How does a small helical protein hold on to a surface where oily side chains lie among charged and polar ones? It has to cover the first kind without leaving the second cut off from water and short of partners. That is the problem posed by our target, a VOC family protein from Bacteroidota.

Target sequence: MRAINPWINFNGNAEEAFNFYRSVLGGEFTKIIRFKDLANEQFQVSYEDAHKIMRIGLPIGKSNVLLANDVPSFMGTVNENENRSKIVVNAESREEAEQLFNGLSAGGEVEGPIDDSPWGTYAGMFRDKYGIEWIIEFDPNI

Starting minibinder, 75 residues: NLLEEARKIIEDGKEKGLDPEEMGLYLFFFLFQKGPKSIEEFLELEDQFTEEEREVADEVRFFKNLFSEFLRRNQ

Predicted complex (target, then binder):
């Protein structure tokens, strides 16, 4: 396996969320495609959808990319309060783990405070202010 | 017809510099907007696809699965 690239749906605030993620994780966005960039006679784009993100990426770590789109109005909405999966960040130190935990959880809801686990990792979990769930983990044995 | 419309979307995406994944997503949104049943109707025309069109259609299948909940809600 070379990489796992999470794909996230938003209801119109993907760019705002990705700006926040970049402010904490660093990096540069890949090509940003908006619905207005595609609009033509065959693919008409409403005023509401014009600035919505069709596709955005934020490279993270060596080989992974956070990917997202805004759901356009003709498709419906995503339920931001439901989550069956989490994004796991493997930090390189306790200090990095604390910085990422504190940064990404700001304005969100802590589900498990960052602390030592019974199996020797330093880990915490939370839902961020945009509804995305994260696990931050430092494993000193890797 | 549906295949001709899809081909126009593919040509527009190529002019805009889209790669096959981006093209598949663009075509997926076009078909969904036209009517969600158009996605399966398009995929059923696969015996008429060029090799390039098969690559884009594979991406459309990926996004059909990715957005399957929205398709169910818009039957």
């Amino acid at each position: 396996m070379r990489a796992i690239n999470p794909w996230i749906n938003f209801n119109g605030n993907a760019e705002e969320a990705f700006n926040f993620y970049r402010s904490v994780l660093g990096g540069e966005f890949t090509k940003i495609i908006r619905f207005k960039d595609l609009a033509n006679e065959q693919f008409q784009v409403s005023y509401e959808d014009a600035h919505k993100i069709m596709r955005i990426g934020l490279p993270i770590g060596k080989s992974n990319v956070l990917l997202a789109n805004d759901v356009p109005s003709f498709m419906g909405t995503v339920n931001e309060n439901e989550n069956r999966s989490k994004i796991v960040v493997n930090a390189e130190s306790r200090e990095e783990a604390e910085q990422l935990f504190n940064g990404l959880s700001a304005g969100g809801e802590v589900e498990g405070p960052i602390d030592d686990s019974p199996w020797g990792t330093y880990a915490g979990m939370f839902r961020d202010k945009y509804g995305i769930e994260w696990i931050i983990e430092f494993d000193p044995n890797i | 017809n549906l295949l001709e419309e899809a081909r126009k979307i593919i040509e527009d995406g190529k002019e805009k510099g889209l790669d096959p994944e981006e093209m598949g997503l663009y075509l997926f949104f076009f078909l969904f907007q036209k009517g969600p049943k158009s996605i399966e109707e398009f995929l059923e025309l696969e015996d008429q696809f060029t090799e390039e069109e098969r690559e884009v259609a594979d991406e459309v299948r990926f996004f059909k699965n990715l957005f399957s909940e929205f398709l169910r809600r818009n039957q």

Every structure here is a prediction, and every verdict on binding is computed from those structures, with nothing measured. Each candidate is compared with the baseline, the best design so far. Replacements are always in the binder, and the partners they touch are always in the target.

## Candidate 1

Binder Tyr26 lies against target Leu38 and Phe43, hydrogen bonding to Asn40 and the Leu38 backbone, while binder Asp58 has no steady partner. What does Y26W/D58A do?

Computed binding goes up, and this becomes the baseline. Tryptophan gives up the hydrogen bonds but keeps the packing and reaches Met54; the alanine grazes Trp119. A broader ring plausibly suits this oily patch, though removing the acid may also help.

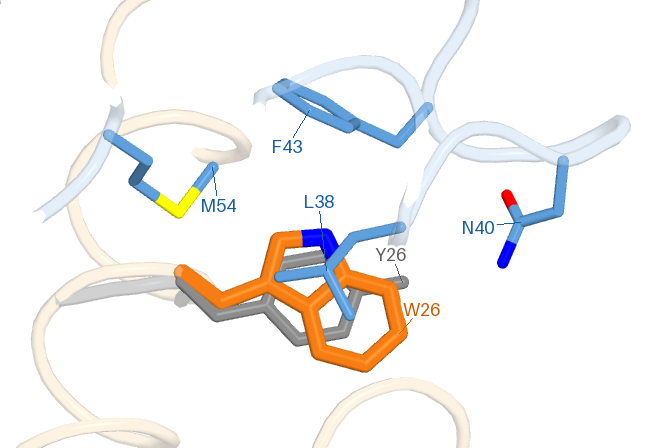
Y26W by target Leu38, Asn40, Phe43 and Met54 (blue), with the old side chain (gray) overlaid on the pose of the new (orange). Only one of the repeated predictions is pictured each time, with dashes for its possible hydrogen bonds; the discussion ignores those that don't recur across predictions.

## Candidate 2

Binder Gln33 touches target Phe43 and Phe74 and bonds to the Gln44 backbone; binder Phe70 covers Val71 and Met75. How does Q33M/F70V fare?

It ranks far lower. Methionine keeps the aromatic neighbours but loses the hydrogen bond, and valine reaches only Met75. Either loss could be responsible.

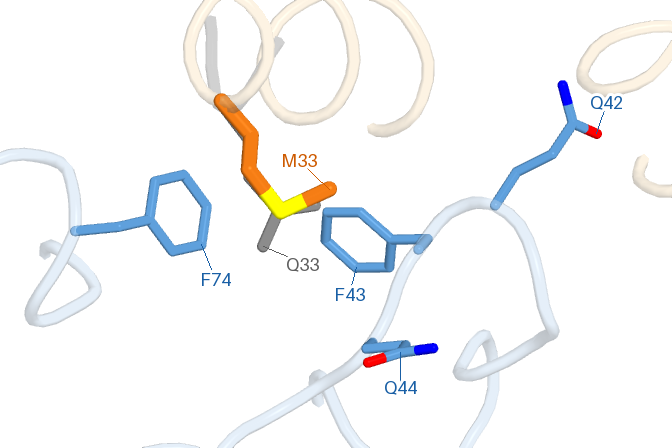
Q33M beside target Phe43, Gln44 and Phe74.

## Candidate 3

Binder Leu25 rests on target Met54 and Arg55, binder Asn65 brushes Lys86, Met125 and Ile135, and position 49 has no steady contact. What follows from L25Q/F49M/N65L?

The candidate ranks higher, and all three replacements carry forward. Glutamine keeps the packing, adds Trp7, and hydrogen bonds to Arg55 and the Met54 backbone. The new leucine settles on Ala123, Gly124, Met125 and Ile135, while position 49 stays unengaged. Both polar pairing and added hydrophobic cover may contribute.

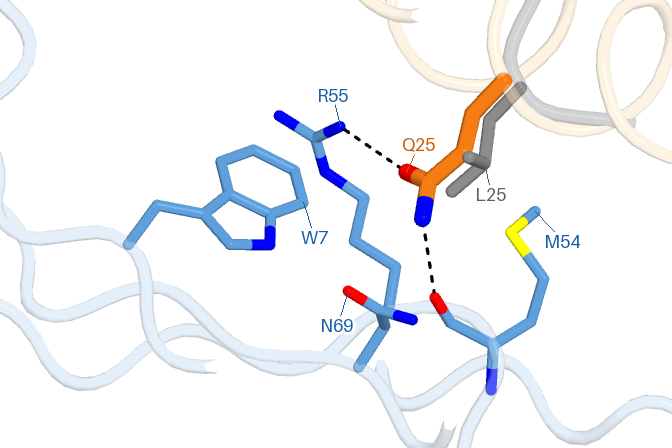
L25Q among target Trp7, Met54 and Arg55.

## Candidate 4

Binder Glu46 and Arg54 both lean on target Trp119, and binder Ala58 on Thr121. Where does E46Y/R54M/A58L land?

Far lower, with no reliable placement of the binder. That leaves no new contacts to explain the fall.

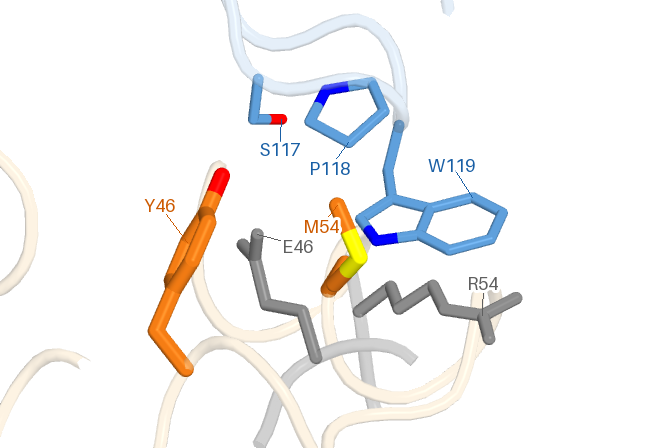
E46Y/R54M near target Pro118 and Trp119, overlaid on the earlier pose.

## Candidate 5

Binder Lys16 touches target Leu38, binder Glu22 forms a salt bridge with Lys31, and binder Arg54 meets Trp119. What should we expect of K16G/E22K/R54M?

Computed binding goes down steeply, and the complex becomes uncertain. A lysine facing target Lys31 could turn attraction into repulsion, and glycine could loosen the first helix.

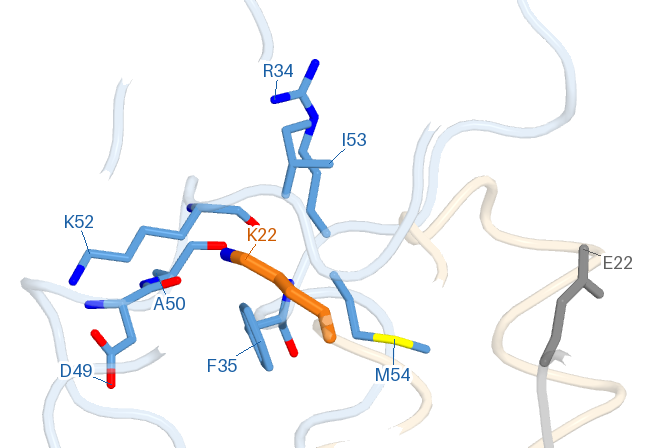
E22K overlaid on the earlier pose, with target Arg34, Asp49 and Lys52.

## Candidate 6

Binder Phe29 sits among target Phe35, Phe43, Met54, Pro72, Phe74 and Met75. Binder Lys8 touches Gln42, and binder Leu18 skims the Lys31 region. How about K8Q/L18V/F29H?

It ranks much lower and finds no convincing pose. A polar histidine in so oily a pocket is the natural suspect, though it is not tested alone.

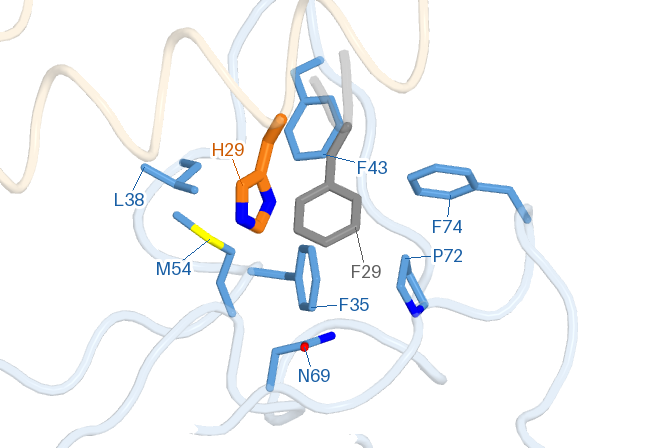
F29H overlaid on the earlier pose, among target Phe35, Phe43, Met54 and Phe74.

## Candidate 7

Binder Gln25 bonds to target Met54 and Arg55, while binder Leu66 lies against Trp7, Lys86 and Ile135. What happens with Q25G/L66K?

Computed binding goes far down, without a dependable pose. Glycine cannot make glutamine's side-chain bonds, and the new lysine may be repelled by target Lys86.

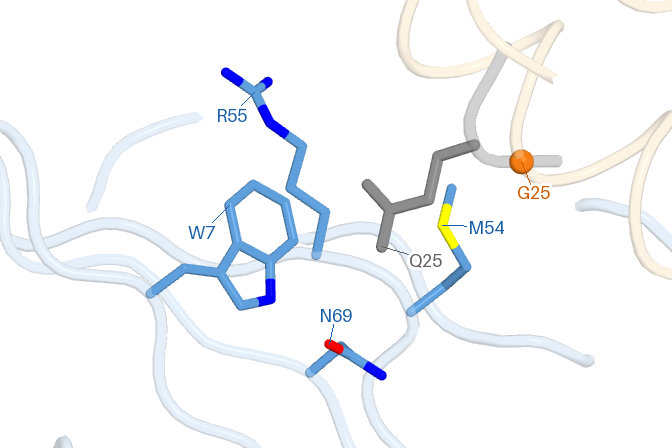
Q25G beside target Trp7, Met54 and Arg55.

## Candidate 8

Binder Trp26 covers target Leu38 and Phe43, and binder Leu66 still meets Trp7, Lys86 and Ile135. Which way does W26L/L66R move computed binding?

Down, and by a lot. Leucine keeps tryptophan's partners, while arginine keeps Trp7 but trades Lys86 and Ile135 for hydrogen bonds to Asn9 and Asn69. Those bonds apparently cannot repay the lost hydrophobic bulk.

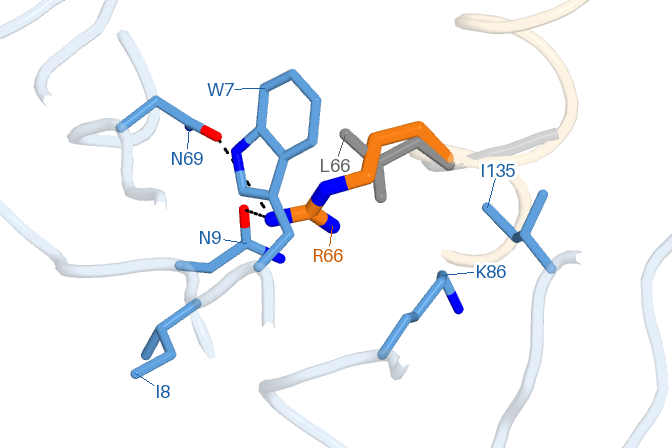
L66R among target Trp7, Asn9, Asn69 and Lys86.

## Candidate 9

Binder Glu22 pairs with target Lys31, binder Glu59 sits near the like-charged Asp139, and binder Arg73 bonds to the Thr77 backbone. What is the net effect of E22N/E59K/R73S?

The design ranks far lower, its placement unresolved. Any relief near Asp139 is probably outweighed by removing the salt bridge and arginine's long reach.

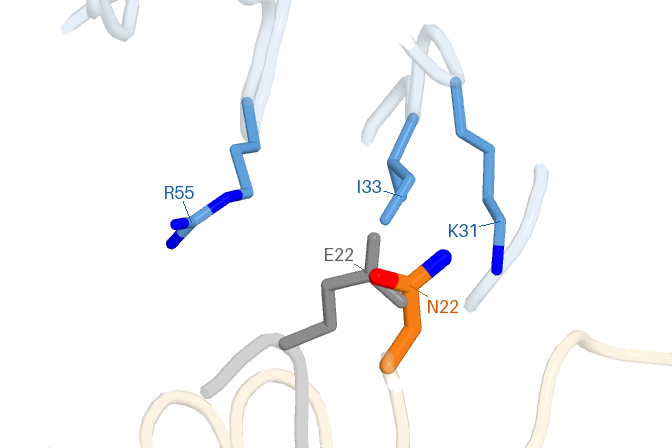
E22N overlaid on the earlier pose, near target Lys31, Ile33 and Arg55.

## Candidate 10

Binder Phe62 spans target Trp7, Val88, Ile135 and Glu137; binder Arg54 touches Trp119, and binder Glu55 grazes Asn141. How does R54M/E55Y/F62Q compare?

Computed binding goes down sharply. None of the new residues holds a steady contact. Uncovering the hydrophobic strand surface beneath the phenylalanine is a likely cost.

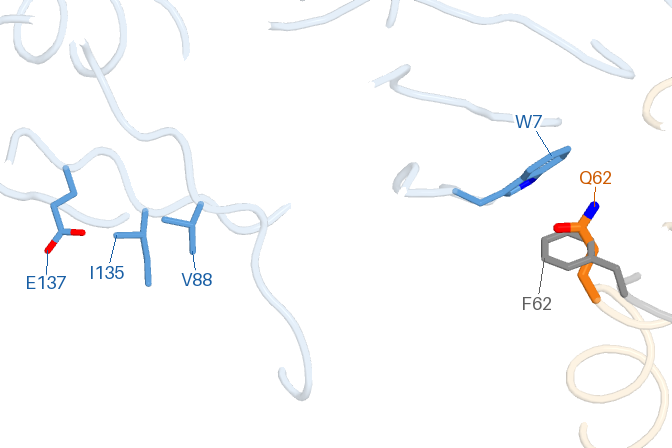
F62Q by target Trp7, Val88, Ile135 and Glu137.

## Candidate 11

Binder Phe28 and Phe67 share target Met75, and the latter also touches Asn69. The backbone of binder Glu5 bonds to Gln42. What comes of E5D/F28L/F67L?

A much lower rank, and no trustworthy pose. Two leucines may enclose Met75 less well than two rings.

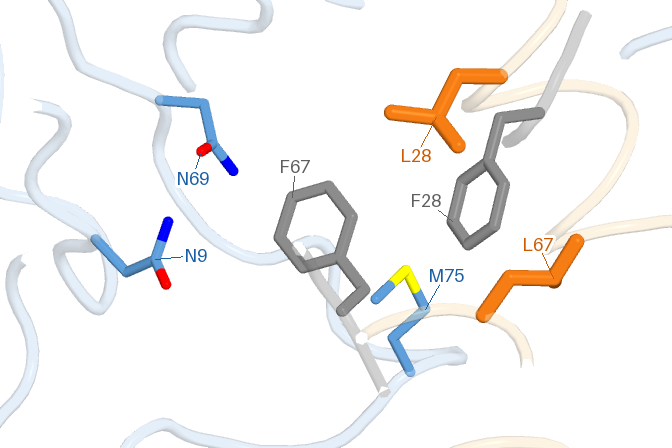
F28L/F67L overlaid on the earlier pose, near target Asn9, Asn69 and Met75.

## Candidate 12

Binder Glu46 meets target Trp119, binder Phe63 meets Trp7, and binder Phe70 now spans Val71, Met75, Thr77 and Val78. Where does E46K/F63Y/F70V rank?

Far below the baseline. Lysine adds Pro118 and tyrosine bonds to Arg55, but valine retains only Met75, and binder Arg73 lets go of Thr77. A weaker hold on that loop may outweigh the additions.

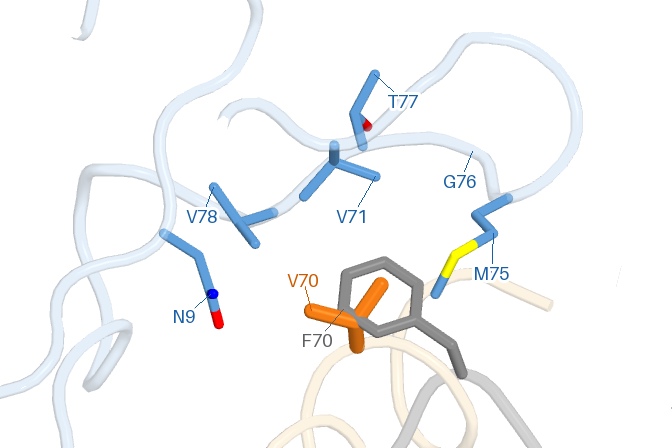
F70V beside target Val71, Met75, Thr77 and Val78.

## Candidate 13

Binder Glu5 bonds through its backbone to target Gln42, binder Arg61 skims Ser117 and Thr121, and binder Glu69 lacks a steady partner. What does E5D/R61Y/E69D bring?

Computed binding goes up, giving a new baseline. Position 5 still bonds to Gln42, and tyrosine lies on Ser117 and Trp119, which also gains binder Leu43, Ala57 and Ala58 as neighbours. Binder Asp69 touches Asn83 and forms a salt bridge with Lys86, despite nearby Glu111 and Glu133. The bridge, the fuller cover of Trp119, or both could explain the gain.

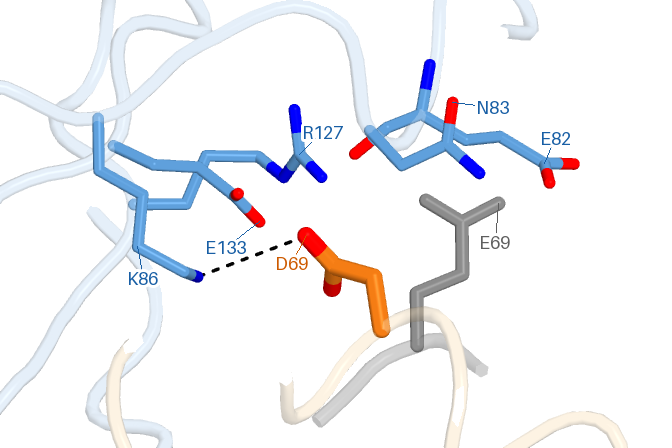
E69D among target Asn83, Lys86 and Glu133.

## Candidate 14

Binder Asp5 bonds to target Gln42, binder Ala58 touches Trp119, and binder Phe67 rests on Asn69 and Met75. How does D5H/A58Y/F67I do?

It ranks far lower and cannot be placed with confidence. Tyrosine may crowd Trp119, or isoleucine may fill the ring's space poorly.

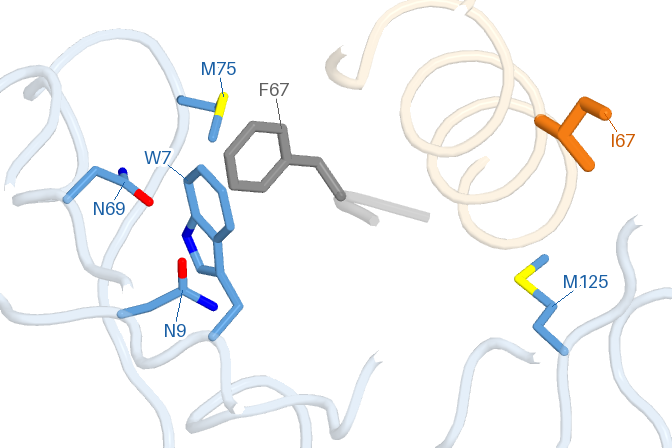
F67I overlaid on the earlier pose, near target Asn69 and Met75.

## Candidate 15

With binder Asp5 on target Gln42 and binder Leu65 on Met125, what does D5Q/L65F do?

Computed binding holds about level, so the baseline stays. Glutamine keeps Gln42, and phenylalanine adds Ala123, Gly124 and Ile135. Both positions seem tolerant, and extra contacts need not raise the rank.

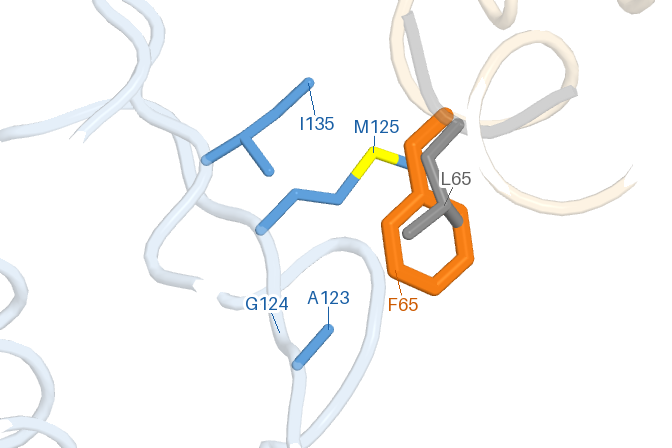
L65F against target Ala123, Gly124, Met125 and Ile135.

## Candidate 16

Binder Trp26 covers target Leu38 and Phe43; binder Tyr61 covers Ser117 and Trp119; binder Phe70 reaches Asn9, Val71, Met75 and Asn83. What about W26D/Y61Q/F70T?

Down goes computed binding, a long way, and no clear pose emerges. Smaller polar groups probably make poor substitutes for rings on these largely hydrophobic patches.

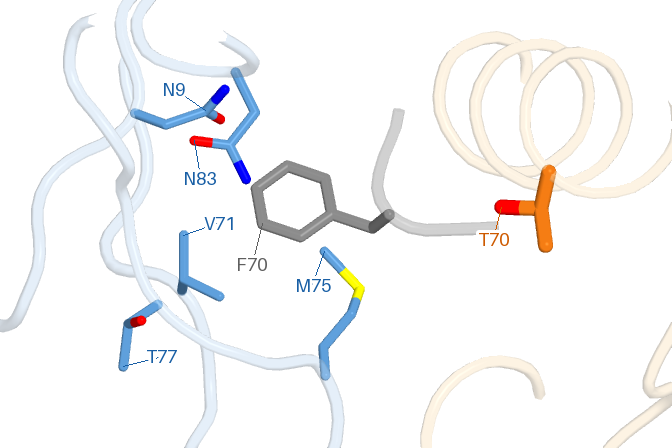
F70T overlaid on the earlier pose, by target Val71, Met75 and Asn83.

## Candidate 17

Binder Trp26 lies on target Leu38 and Phe43, binder Phe32 on Phe74 and Met75, and binder Arg73 bonds to Thr77. How does W26M/F32S/R73T turn out?

Its rank is much lower. Methionine loses Phe43 and threonine has no steady partner, while serine keeps its neighbours with less surface to offer. Lost reach and bulk are the likely causes.

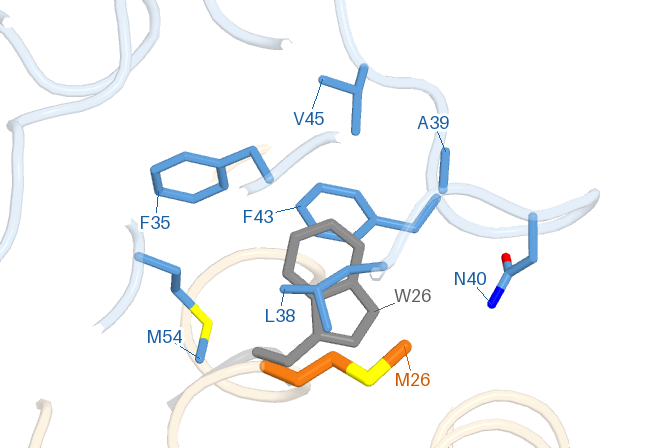
W26M near target Leu38, Phe43 and Met54.

## Candidate 18

Binder Glu22 touches target Ile33 and pairs with Lys31, while binder Phe70 spans Asn9, Val71, Met75 and Asn83. What results from E22A/F70V?

Computed binding goes down. Alanine loses the salt bridge, and valine again touches only Met75. Every candidate carrying F70V ranks lower, which suggests the ring matters without isolating its effect.

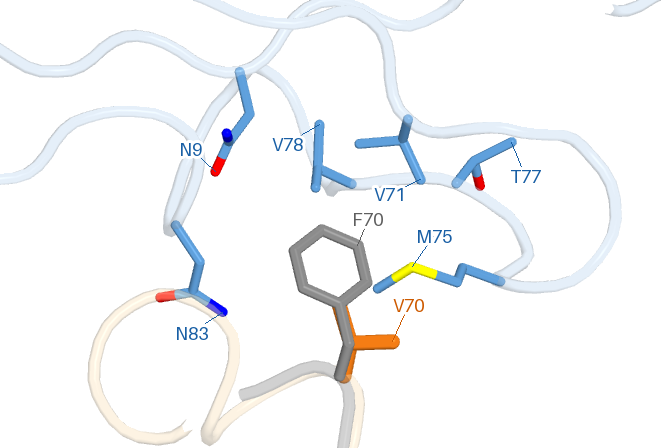
F70V among target Asn9, Val71, Met75 and Asn83.

## Candidate 19

Binder Phe29 nestles among target Phe35, Phe43, Met54, Pro72 and Met75, and binder Phe62 covers Val88 and Ile135. Where does F29V/F62N leave us?

With a far lower rank. Valine touches Phe35, Phe43 and Phe74 but misses the rest of the pocket, and asparagine holds nothing steadily. Several contacts with Trp119 also vanish, hinting that the loss spreads beyond the replaced positions.

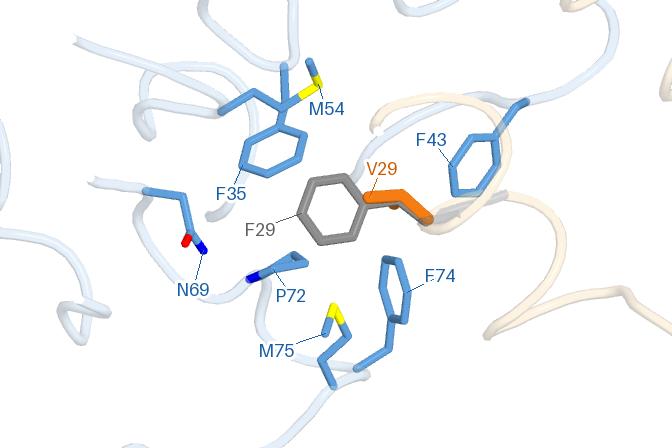
F29V among target Phe35, Phe43, Met54 and Phe74.

## What does this target want?

The best design is candidate 13, which carries E5D/L25Q/Y26W/F49M/D58A/R61Y/N65L/E69D and ranks far higher than the start, with a confidently predicted interface.

Final sequence: NLLEDARKIIEDGKEKGLDPEEMGQWLFFFLFQKGPKSIEEFLELEDQMTEEEREVAAEVYFFKLLFSDFLRRNQ

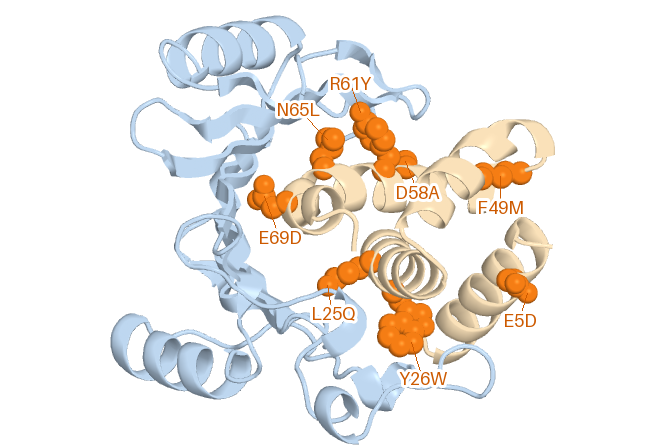
The final complex, with the target pale blue, the binder pale orange and side chains that differ from the start as orange spheres.

The predictions favor large hydrophobic side chains along the binder's second and fourth helices. Binder Trp26 and Phe29 fill the region around target Phe43, and binder Phe32, Phe67 and Phe70 surround target Met75. Binder Phe62, Leu66 and a leucine or phenylalanine at 65 cover the strands, while binder Tyr61 and a small Ala58 meet target Trp119.

They favor polar residues where a partner is within reach: binder Glu22 with target Lys31, binder Gln25 with target Arg55 and the Met54 backbone, binder Asp69 with target Lys86, and binder Arg73 with the backbone of target Thr77.

They disfavor shrinking the interface rings or swapping them for small polar groups, removing the acid at 22, and placing positive charge at 22 or 66, beside the target's lysines. Because the replacements always come in groups, each preference for a single position remains an inference.